The target is the CARD domain of a putative inhibitor of apoptosis from the pig, Sus scrofa. The binder is a nanobody of 125 residues.

Target sequence: EPPNDLSLIRKNRMALFQHLTCVLPILDSLLIARVISEQEHDVIKQKTQTSLQARELIDIILVKGNYAATIFKNSLQEIDPMLYKHLFVQQ

Starting nanobody: QVQLVESGGGSVQAGGSLRLSCAASGSNFRVLAMGWFRQAPGKEREGVAALWMRSKEAYYADSVKGRFTVSLDNAKNTVYLQMNSLKPEDTALYYCAALIRFIGGSSRHKIYLYWGQGTQVTVSA

Folding the sequences together gives this model.
Amino acid sequence: EPPNDLSLIRKNRMALFQHLTCVLPILDSLLIARVISEQEHDVIKQKTQTSLQARELIDIILVKGNYAATIFKNSLQEIDPMLYKHLFVQQ
Amino acid sequence: QVQLVESGGGSVQAGGSLRLSCAASGSNFRVLAMGWFRQAPGKEREGVAALWMRSKEAYYADSVKGRFTVSLDNAKNTVYLQMNSLKPEDTALYYCAALIRFIGGSSRHKIYLYWGQGTQVTVSA
């Protein structure tokens, strides 16, 4: 059975911390797609470093489960297609 | 600069229909996603429906699924929210939001979230 999107995000957690730079646009996309609340969006946006924003974002996705992981993966494909390809296509 | 303009709000009796529209205007941008949010008095703003422009994937809140439909007119950079079988609990200020990527100008490649001013929907019993 193919791995689900949650397991793919978990497998790539450290790589995402290191390479995810378009955090704010992804947060905005997750807000639009109703994955995160405005409160969650604001808490992450207020962090001063992109690496801290990425860590909190990814950890929220992992807590919210597979539907959130799927939407995150689709958002990454649209917003940072090179990273998406590296992490999720070339594995 | 990008401006979002909503229209189509108004008053209707329960069971009726309304069609909201949100048009994005400006130059040198591409819309990545558009969505609708609503805020009733005393409540937090909630997402209602959203649409990704490239994939055409749509998402809906459970409370509106089957009654509301989001659709797109790419030529006009306009998204629509068809609201059928309206209930008094649908009464709220409805906002559109758009995720915009600039393809020119000083903001080239930047991505920002824009909000409309809101349009009121009132559903009477």
């Amino acid at each position: 059975e193919p791995p689900n999107d949650l397991s793919l995000i978990r497998k790539n957690r450290m790589a995402l911390f290191q390479h995810l730079t378009c955090v704010l646009p992804i947060l905005d996309s997750l807000l639009i797609a109703r994955v995160i609340s405005e409160q969650e969006h604001d808490v992450i946006k207020q962090k001063t470093q992109t690496s801290l924003q990425a860590r909190e974002l990814i950890d929220i996705i992992l807590v919210k489960g597979n539907y959130a992981a799927t939407i995150f993966k689709n958002s990454l494909q649209e917003i940072d297609p090179m990273l998406y390809k590296h992490l999720f296509v070339q594995q | 600069q990008v401006q979002l303009v909503e229209s189509g709000g108004g008053s209707v009796q329960a069971g009726g229909s309304l069609r909201l529209s949100c048009a994005a205007s400006g130059s040198n941008f591409r819309v990545l996603a558009m969505g609708w949010f609503r805020q009733a008095p005393g409540k937090e703003r909630e997402g209602v429906a959203a649409l990704w422009m490239r994939s055409k994937e749509a998402y809906y809140a459970d409370s509106v699924k089957g009654r509301f439909t989001v659709s797109l007119d790419n030529a006009k950079n306009t998204v629509y929210l068809q609201m059928n079988s309206l209930k008094p609990e649908d009464t709220a200020l409805y906002y559109c939001a758009a995720l915009i990527r600039f393809i020119g100008g000083s903001s080239r490649h930047k991505i920002y979230l824009y909000w409309g001013q809101g349009t009121q929907v009132t559903v009477s019993a």

The site is mostly helical. One stretch of the target runs from P25 through D28, S29, L31, I32 and A33 to the loop residue R34, with E38 just beyond. Another includes Y67, I71, N74, S75, Q77, E78 and I79. At the start, the nanobody meets this surface with all three CDR loops and part of its framework. Numbering is sequential along each chain and follows no antibody scheme.

Every complex here is a computed model, and every binding outcome is a prediction drawn from such models, not a measurement. Each step alters the parent sequence, meaning the best design so far, and is judged against it.

Is binding to the target diminished in the R101F variant? Prediction: yes, diminished. In the parent, R101 of CDR3 hydrogen-bonds to the backbone of target I79. Phenylalanine has no side-chain donor and finds no lasting contact in exchange. Binder A50 and L113 also lose touch with target I32, and binder Y59 with target A33. The missing hydrogen bond is a likely cause, and the parent stays.

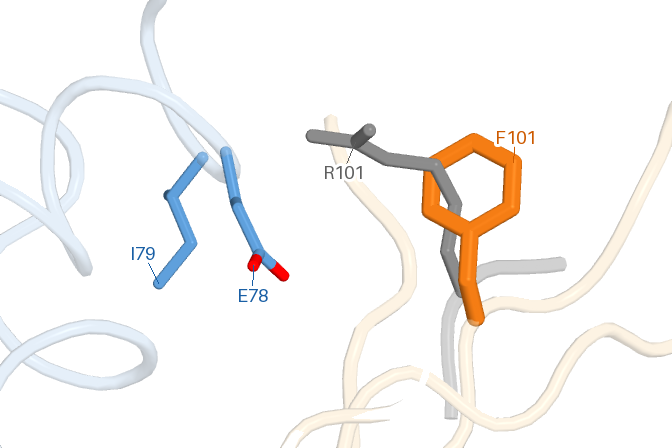
R101F is shown beside target E78 and I79, with the old side chain in gray, the new one in orange and target residues in blue. The close-ups each come from a single predicted structure, whose polar contacts are dashed; the text goes by what most predictions agree on, which may be fewer bonds.

Is there any binding penalty from L32D+Y59K+A98V? Prediction: yes, a penalty. Binder L32, in CDR1, only grazes target E78 and I79, and aspartate there puts one negative charge near another, E78. In CDR2, Y59 rests against target A33 and I71, whereas lysine lies against Y67. In CDR3, A98V gives up a faint contact with target I32. Binder W52 also trades target S75 for A33 and I71. Charge repulsion is a plausible cost, but the blame cannot be divided among changes made together.

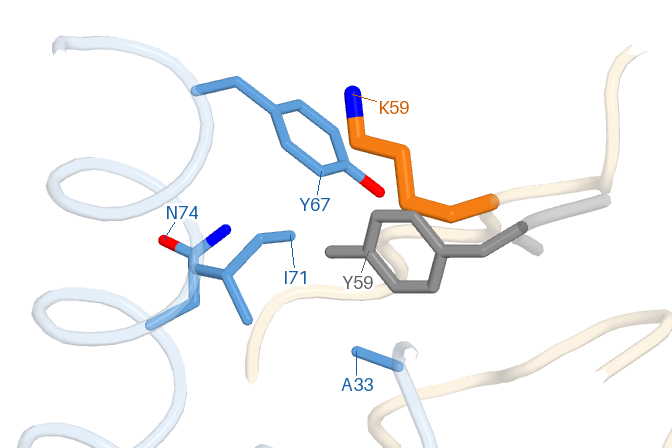
Y59K is shown with target A33, Y67, I71 and N74.

Does L32S confer improved recognition of the target? Prediction: no, recognition worsens. Serine forms a hydrogen bond to target E78, and binder R108 gains a salt bridge with target D80. However, binder R101 loses its bond to the I79 backbone, and Y59 its contact with target A33. New polar contacts apparently need not make up for those they displace.

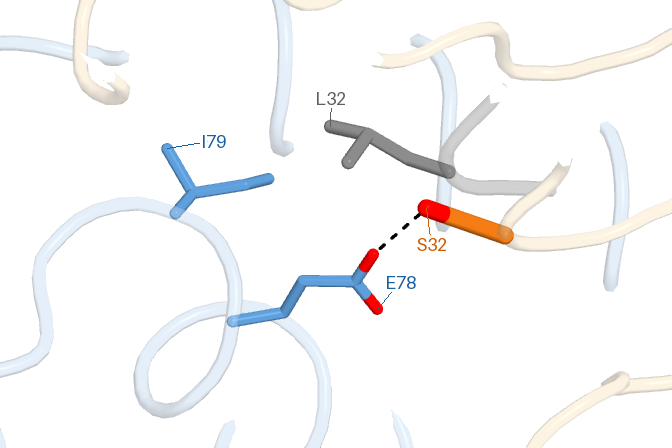
L32S is shown with target E78 and I79.

Does I111E weaken binding? Prediction: yes, it does. I111, in CDR3, lies across target P25 and I79, both nonpolar. Glutamate keeps the contact with P25 but loses I79, and binder Y59 again parts from target A33. A carboxylate is costly to strip of water, and this patch probably offers it little in return.

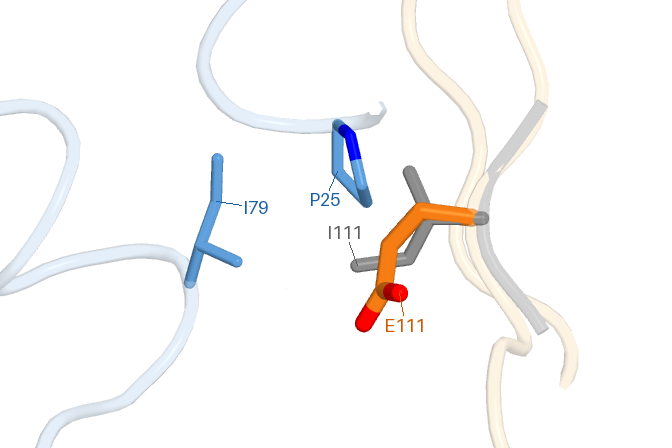
I111E is shown with target P25 and I79.

Does G35L+E57G+L99K carry a binding penalty? Prediction: yes, a penalty. The nanobody also settles into a different pose. Binder position 35, in CDR1, leaves the edge of target I32 and, as leucine, meets M82. Position 57, in CDR2, loses its hydrogen bond to target N74 and only brushes H86. Position 99, in CDR3, leaves target D28 and S29, and its lysine lies against T21, hydrogen-bonds to it and forms a salt bridge with D80. These contacts belong to a less favored arrangement, so they say little about each change alone.

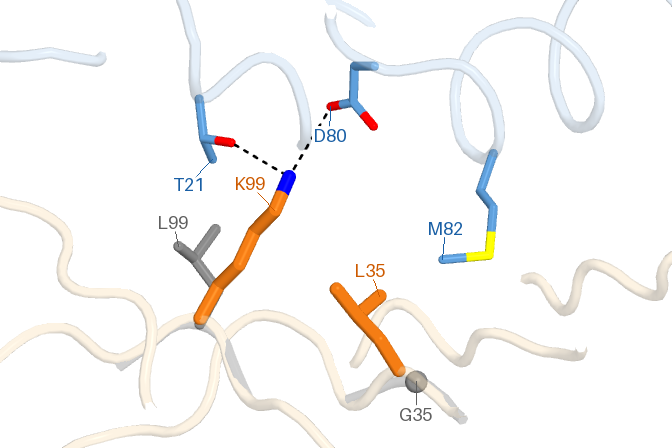
L99K and G35L are shown with target T21, D80 and M82, the old binder laid onto the new pose.

Does L113Y improve recognition of the target? Prediction: no, recognition worsens sharply. L113, in CDR3, sits against target D28 and I32. With tyrosine there, no reliable binding arrangement emerges, so there are no new contacts to read. A longer, rigid ring may simply not fit where leucine does.

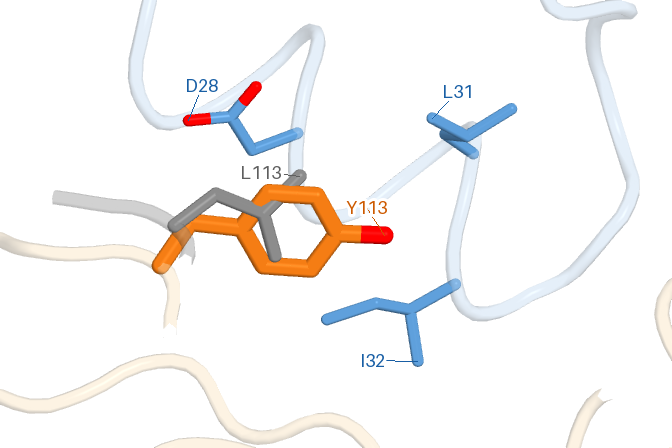
L113Y is shown with target D28, L31 and I32.

Is binding diminished in the G35W variant? Prediction: yes, greatly diminished. Binder G35 only just reaches target I32, which might look like an invitation to fill a gap. Yet with tryptophan the complex has no dependable placement. Glycine may be leaving room that the target, or the nanobody's own neighboring side chains, must occupy.

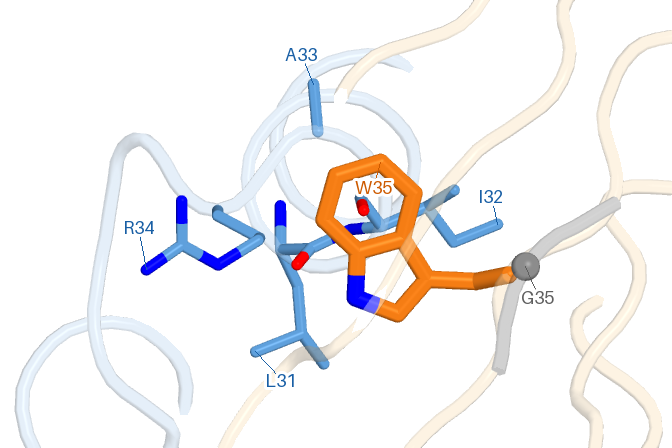
G35W is laid onto the earlier design's pose, with target L31, I32, A33 and R34.

Any binding penalty from E57L? Prediction: none to speak of, and no bonus either. Binder E57 hydrogen-bonds to target N74, and leucine leans against that same residue instead. At target R34, a backbone hydrogen bond from binder Y60 gives way to a contact with binder A61. The glutamate's bond seems replaceable, perhaps because water competes well for such polar groups. With no gain, the parent is retained.

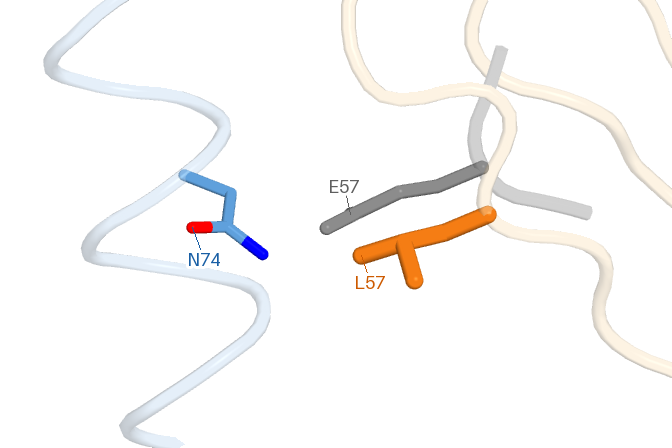
E57L is shown with target N74.

Does G35M give better recognition of the target? Prediction: no, much worse. Methionine is slimmer and more flexible than tryptophan, but replacing the glycine near target I32 again leaves the nanobody without a credible pose. Flexibility appears not to make up for added volume here.

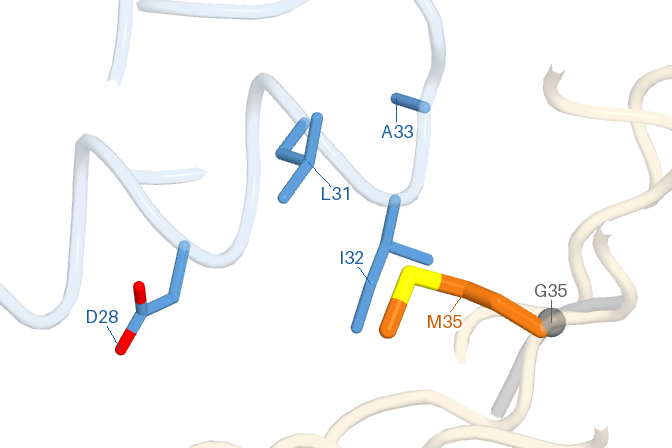
G35M is laid onto the earlier design's pose, with target D28, L31, I32 and A33.

Is binding reduced in the Y59F variant? Prediction: no, it is essentially undiminished. Phenylalanine lies against target A33 and I71 just as tyrosine does. In this parent, the ring seems to do the work and the hydroxyl adds little. The change brings no advantage and is not carried forward.

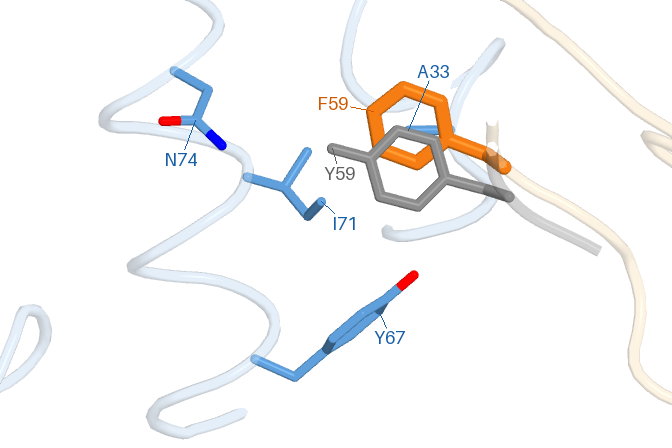
Y59F is shown with target A33, Y67, I71 and N74.

Is there a binding cost to R101Y? Prediction: yes, a large one. Tyrosine can donate a hydrogen bond, yet it neither replaces arginine's bond to the backbone of target I79 nor holds any other contact. Taken with R101F, this suggests that arginine's flexible reach or its charge matters. The contacts do not explain why tyrosine costs so much.

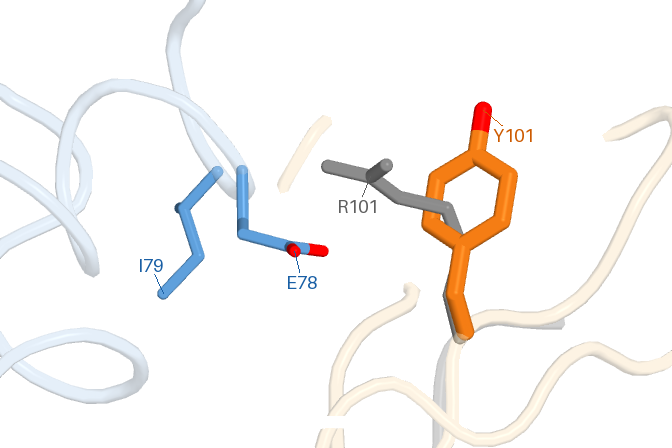
R101Y is shown with target E78 and I79.

Does G35R confer improved recognition? Prediction: no, recognition falls steeply. With arginine in place of the glycine beside target I32, the binding arrangement is once more unresolved. Aromatic, flexible nonpolar and charged side chains all fare badly here, as does the combination containing leucine. Bulk is what they share, so crowding is the simplest inference.

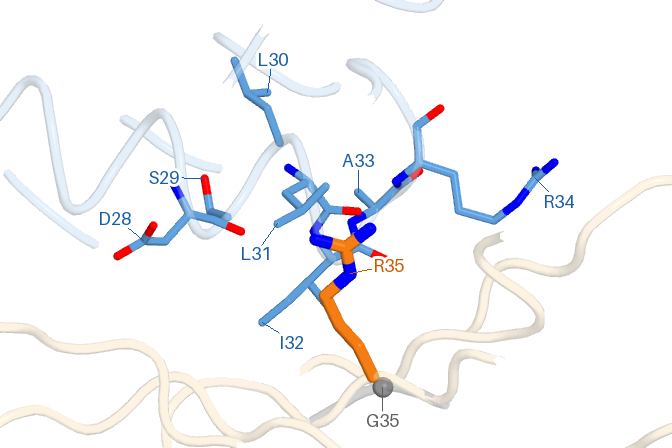
G35R is laid onto the earlier design's pose, with target residues D28 through R34.

Is binding to the target diminished by R54Y? Prediction: yes, diminished. R54, in CDR2, lies along target E78 and forms a salt bridge with it. Tyrosine only skims Q77 and E78, and binder Y59 loses its contact with target A33. This acidic part of the site seems to suit a long, positive side chain better than a neutral ring.

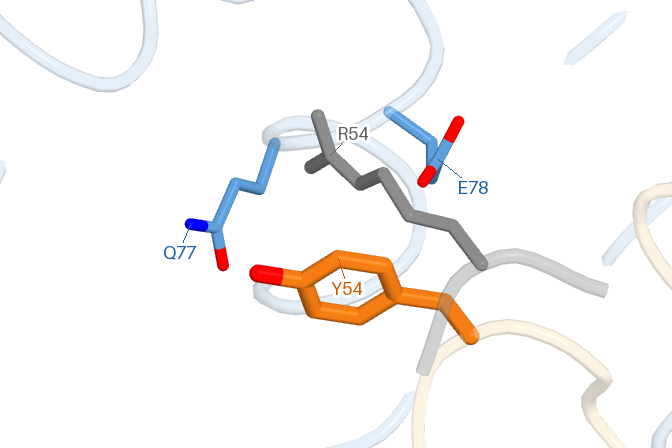
R54Y is shown with target Q77 and E78.

Any binding penalty from M53A? Prediction: none; it is a bonus. Neither methionine nor alanine at this CDR2 position holds a lasting contact with the target, so the contacts do not explain the gain. The residue lies between binder W52 and R54, and a smaller side chain might let that loop settle more easily. The M53A variant becomes the parent sequence.

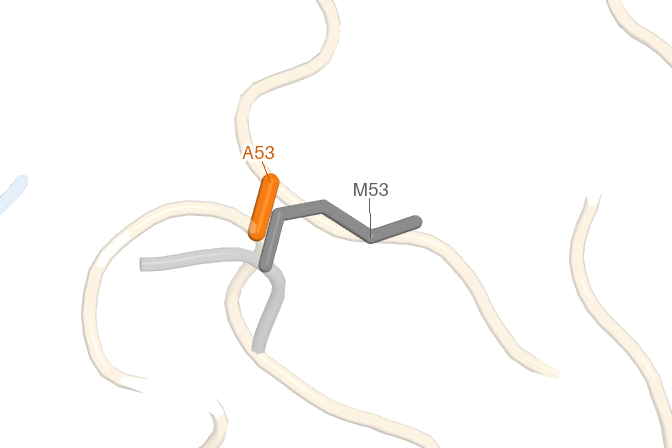
M53A is shown with no target residue close enough to be drawn.

Does L99Y improve recognition of the target? Prediction: no, it worsens considerably. In the current parent, binder L99 rests against target S29. Tyrosine leaves no trustworthy pose to examine. As at binder position 113, the space that suits a leucine in CDR3 may not admit an aromatic ring.

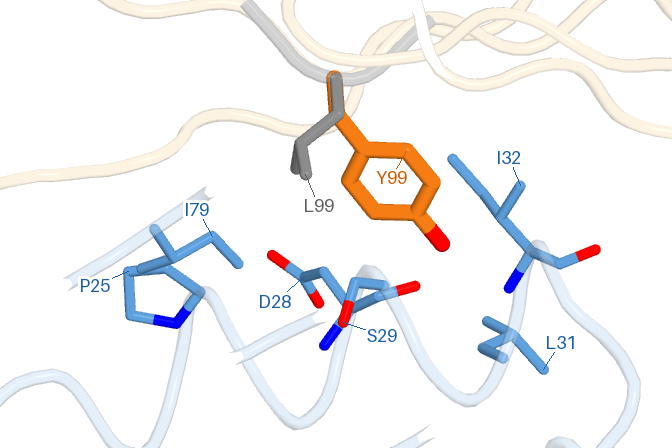
L99Y is laid onto the earlier design's pose, with target P25, D28, S29, L31, I32 and I79.

With M53A in place, is binding diminished by R101F? Prediction: yes, diminished. The hydrogen bond from binder R101 to the backbone of target I79 disappears again, and phenylalanine gains nothing lasting. Seeing this in a second parent strengthens the case for arginine, which stays.

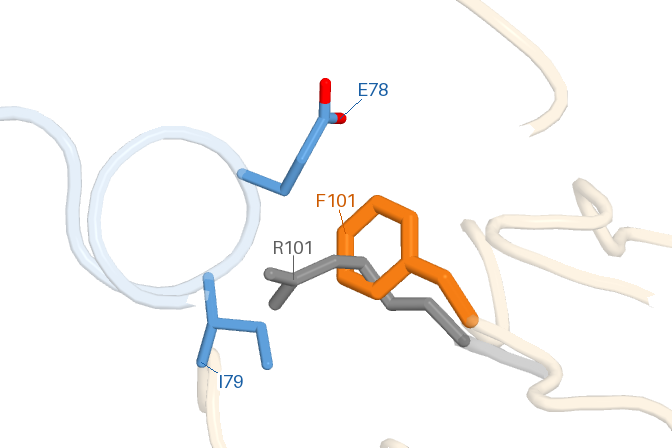
R101F in the M53A parent is shown with target E78 and I79.

Is there a binding penalty from M34A+W52F+R108G? Prediction: none; binding gains. W52, in CDR2, touches target S29, S75 and E78. The smaller phenylalanine keeps these and adds A33, I71 and N74. Binder M34 in CDR1 and R108 in CDR3 have no persistent target contacts, whereas A34 just reaches target I32 and G108 brushes C22, P25 and I79.

Binder R54 now lies against target E78, bonds to it through its own backbone and hydrogen-bonds to the backbone of Q77. A hydrogen bond between binder E44 and target Q39 is lost. Trimming bulk may let the surfaces sit closer, though no single change can be credited. All three enter the parent sequence.

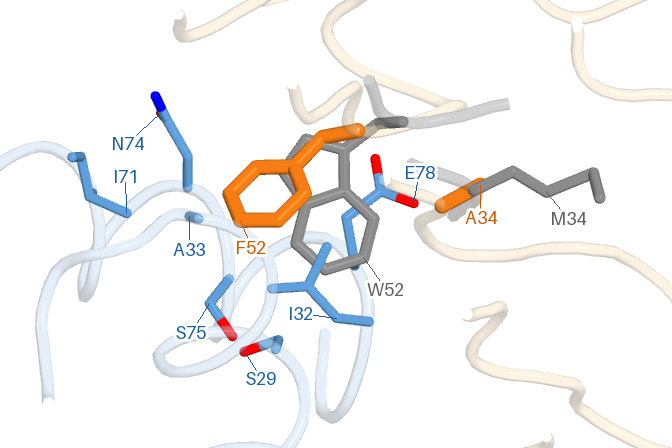
W52F and M34A are shown with target S29, I32, A33, I71, N74, S75 and E78.

Does A33V confer improved recognition of the target? Prediction: yes, recognition improves. In this parent, binder A33 in CDR1 makes only glancing contact with target I32, while valine sits properly against it. The backbone of binder A53 also gains a hydrogen bond to target E78, although binder F52 leaves S29 and R54 no longer lies against E78. A modest increase in nonpolar volume probably fills a small gap beside the isoleucine. A33V is carried forward.

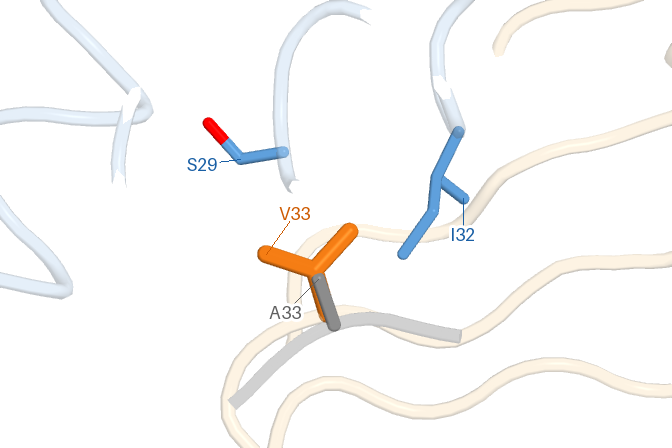
Binder change A33V is shown with target S29 and I32.

Is binding diminished in the L99K variant? Prediction: yes, severely. Binder L99 now touches target D28, S29 and I79. The nearby aspartate might seem to welcome lysine, but the variant has no convincing pose. Together with L99Y and the earlier combination containing L99K, this suggests a snug space that suits a compact nonpolar side chain. Leucine stays.

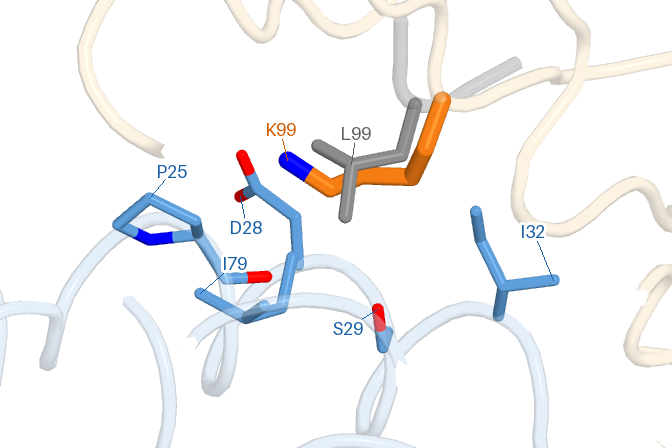
L99K is laid out beside target P25, D28, S29, I32 and I79.

The best design overall carries A33V+M34A+W52F+M53A+R108G. It is predicted to bind far better than the starting nanobody, and its interface is modeled with confidence.

Final nanobody: QVQLVESGGGSVQAGGSLRLSCAASGSNFRVLVAGWFRQAPGKEREGVAALFARSKEAYYADSVKGRFTVSLDNAKNTVYLQMNSLKPEDTALYYCAALIRFIGGSSGHKIYLYWGQGTQVTVSA

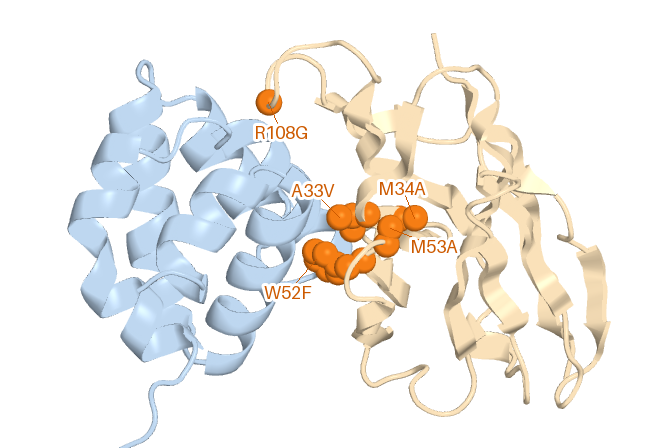
The whole final complex is shown with the target in pale blue, the binder in pale orange and the side chains that differ from the start as orange spheres.

What does this target want from a binder? The predictions favor a close nonpolar fit around target I32, supplied by binder V33, F37, A50 and L113. They favor leucine at binder 99, against target D28, S29 and I79, and isoleucine at 111, across P25 and I79. Aromatic rings at binder 52 and 59 cover the face around target I71 and N74. Tyrosine and phenylalanine do about equally well at 59 in the starting design, although Y59 hydrogen-bonds to N74 in the final model.

Along target Q77, E78 and I79, the predictions favor arginine at binder 54 and 101, both bonding to the target's backbone, with leucine kept at binder 32 beside E78. The framework contributes a salt bridge from R45 to target E38 and a backbone bond from G47 to target R34, though neither position was varied. Binder 57 accepts glutamate or leucine. Alanine is favored at binder 53, and alanine at 34 and glycine at 108 are favored as a set with F52.

The changes to avoid, by these predictions, are bulky side chains at binder G35, tyrosine at 99 or 113, lysine at 99, glutamate at 111, serine or probably aspartate at 32, and aromatic rings in place of R54 or R101.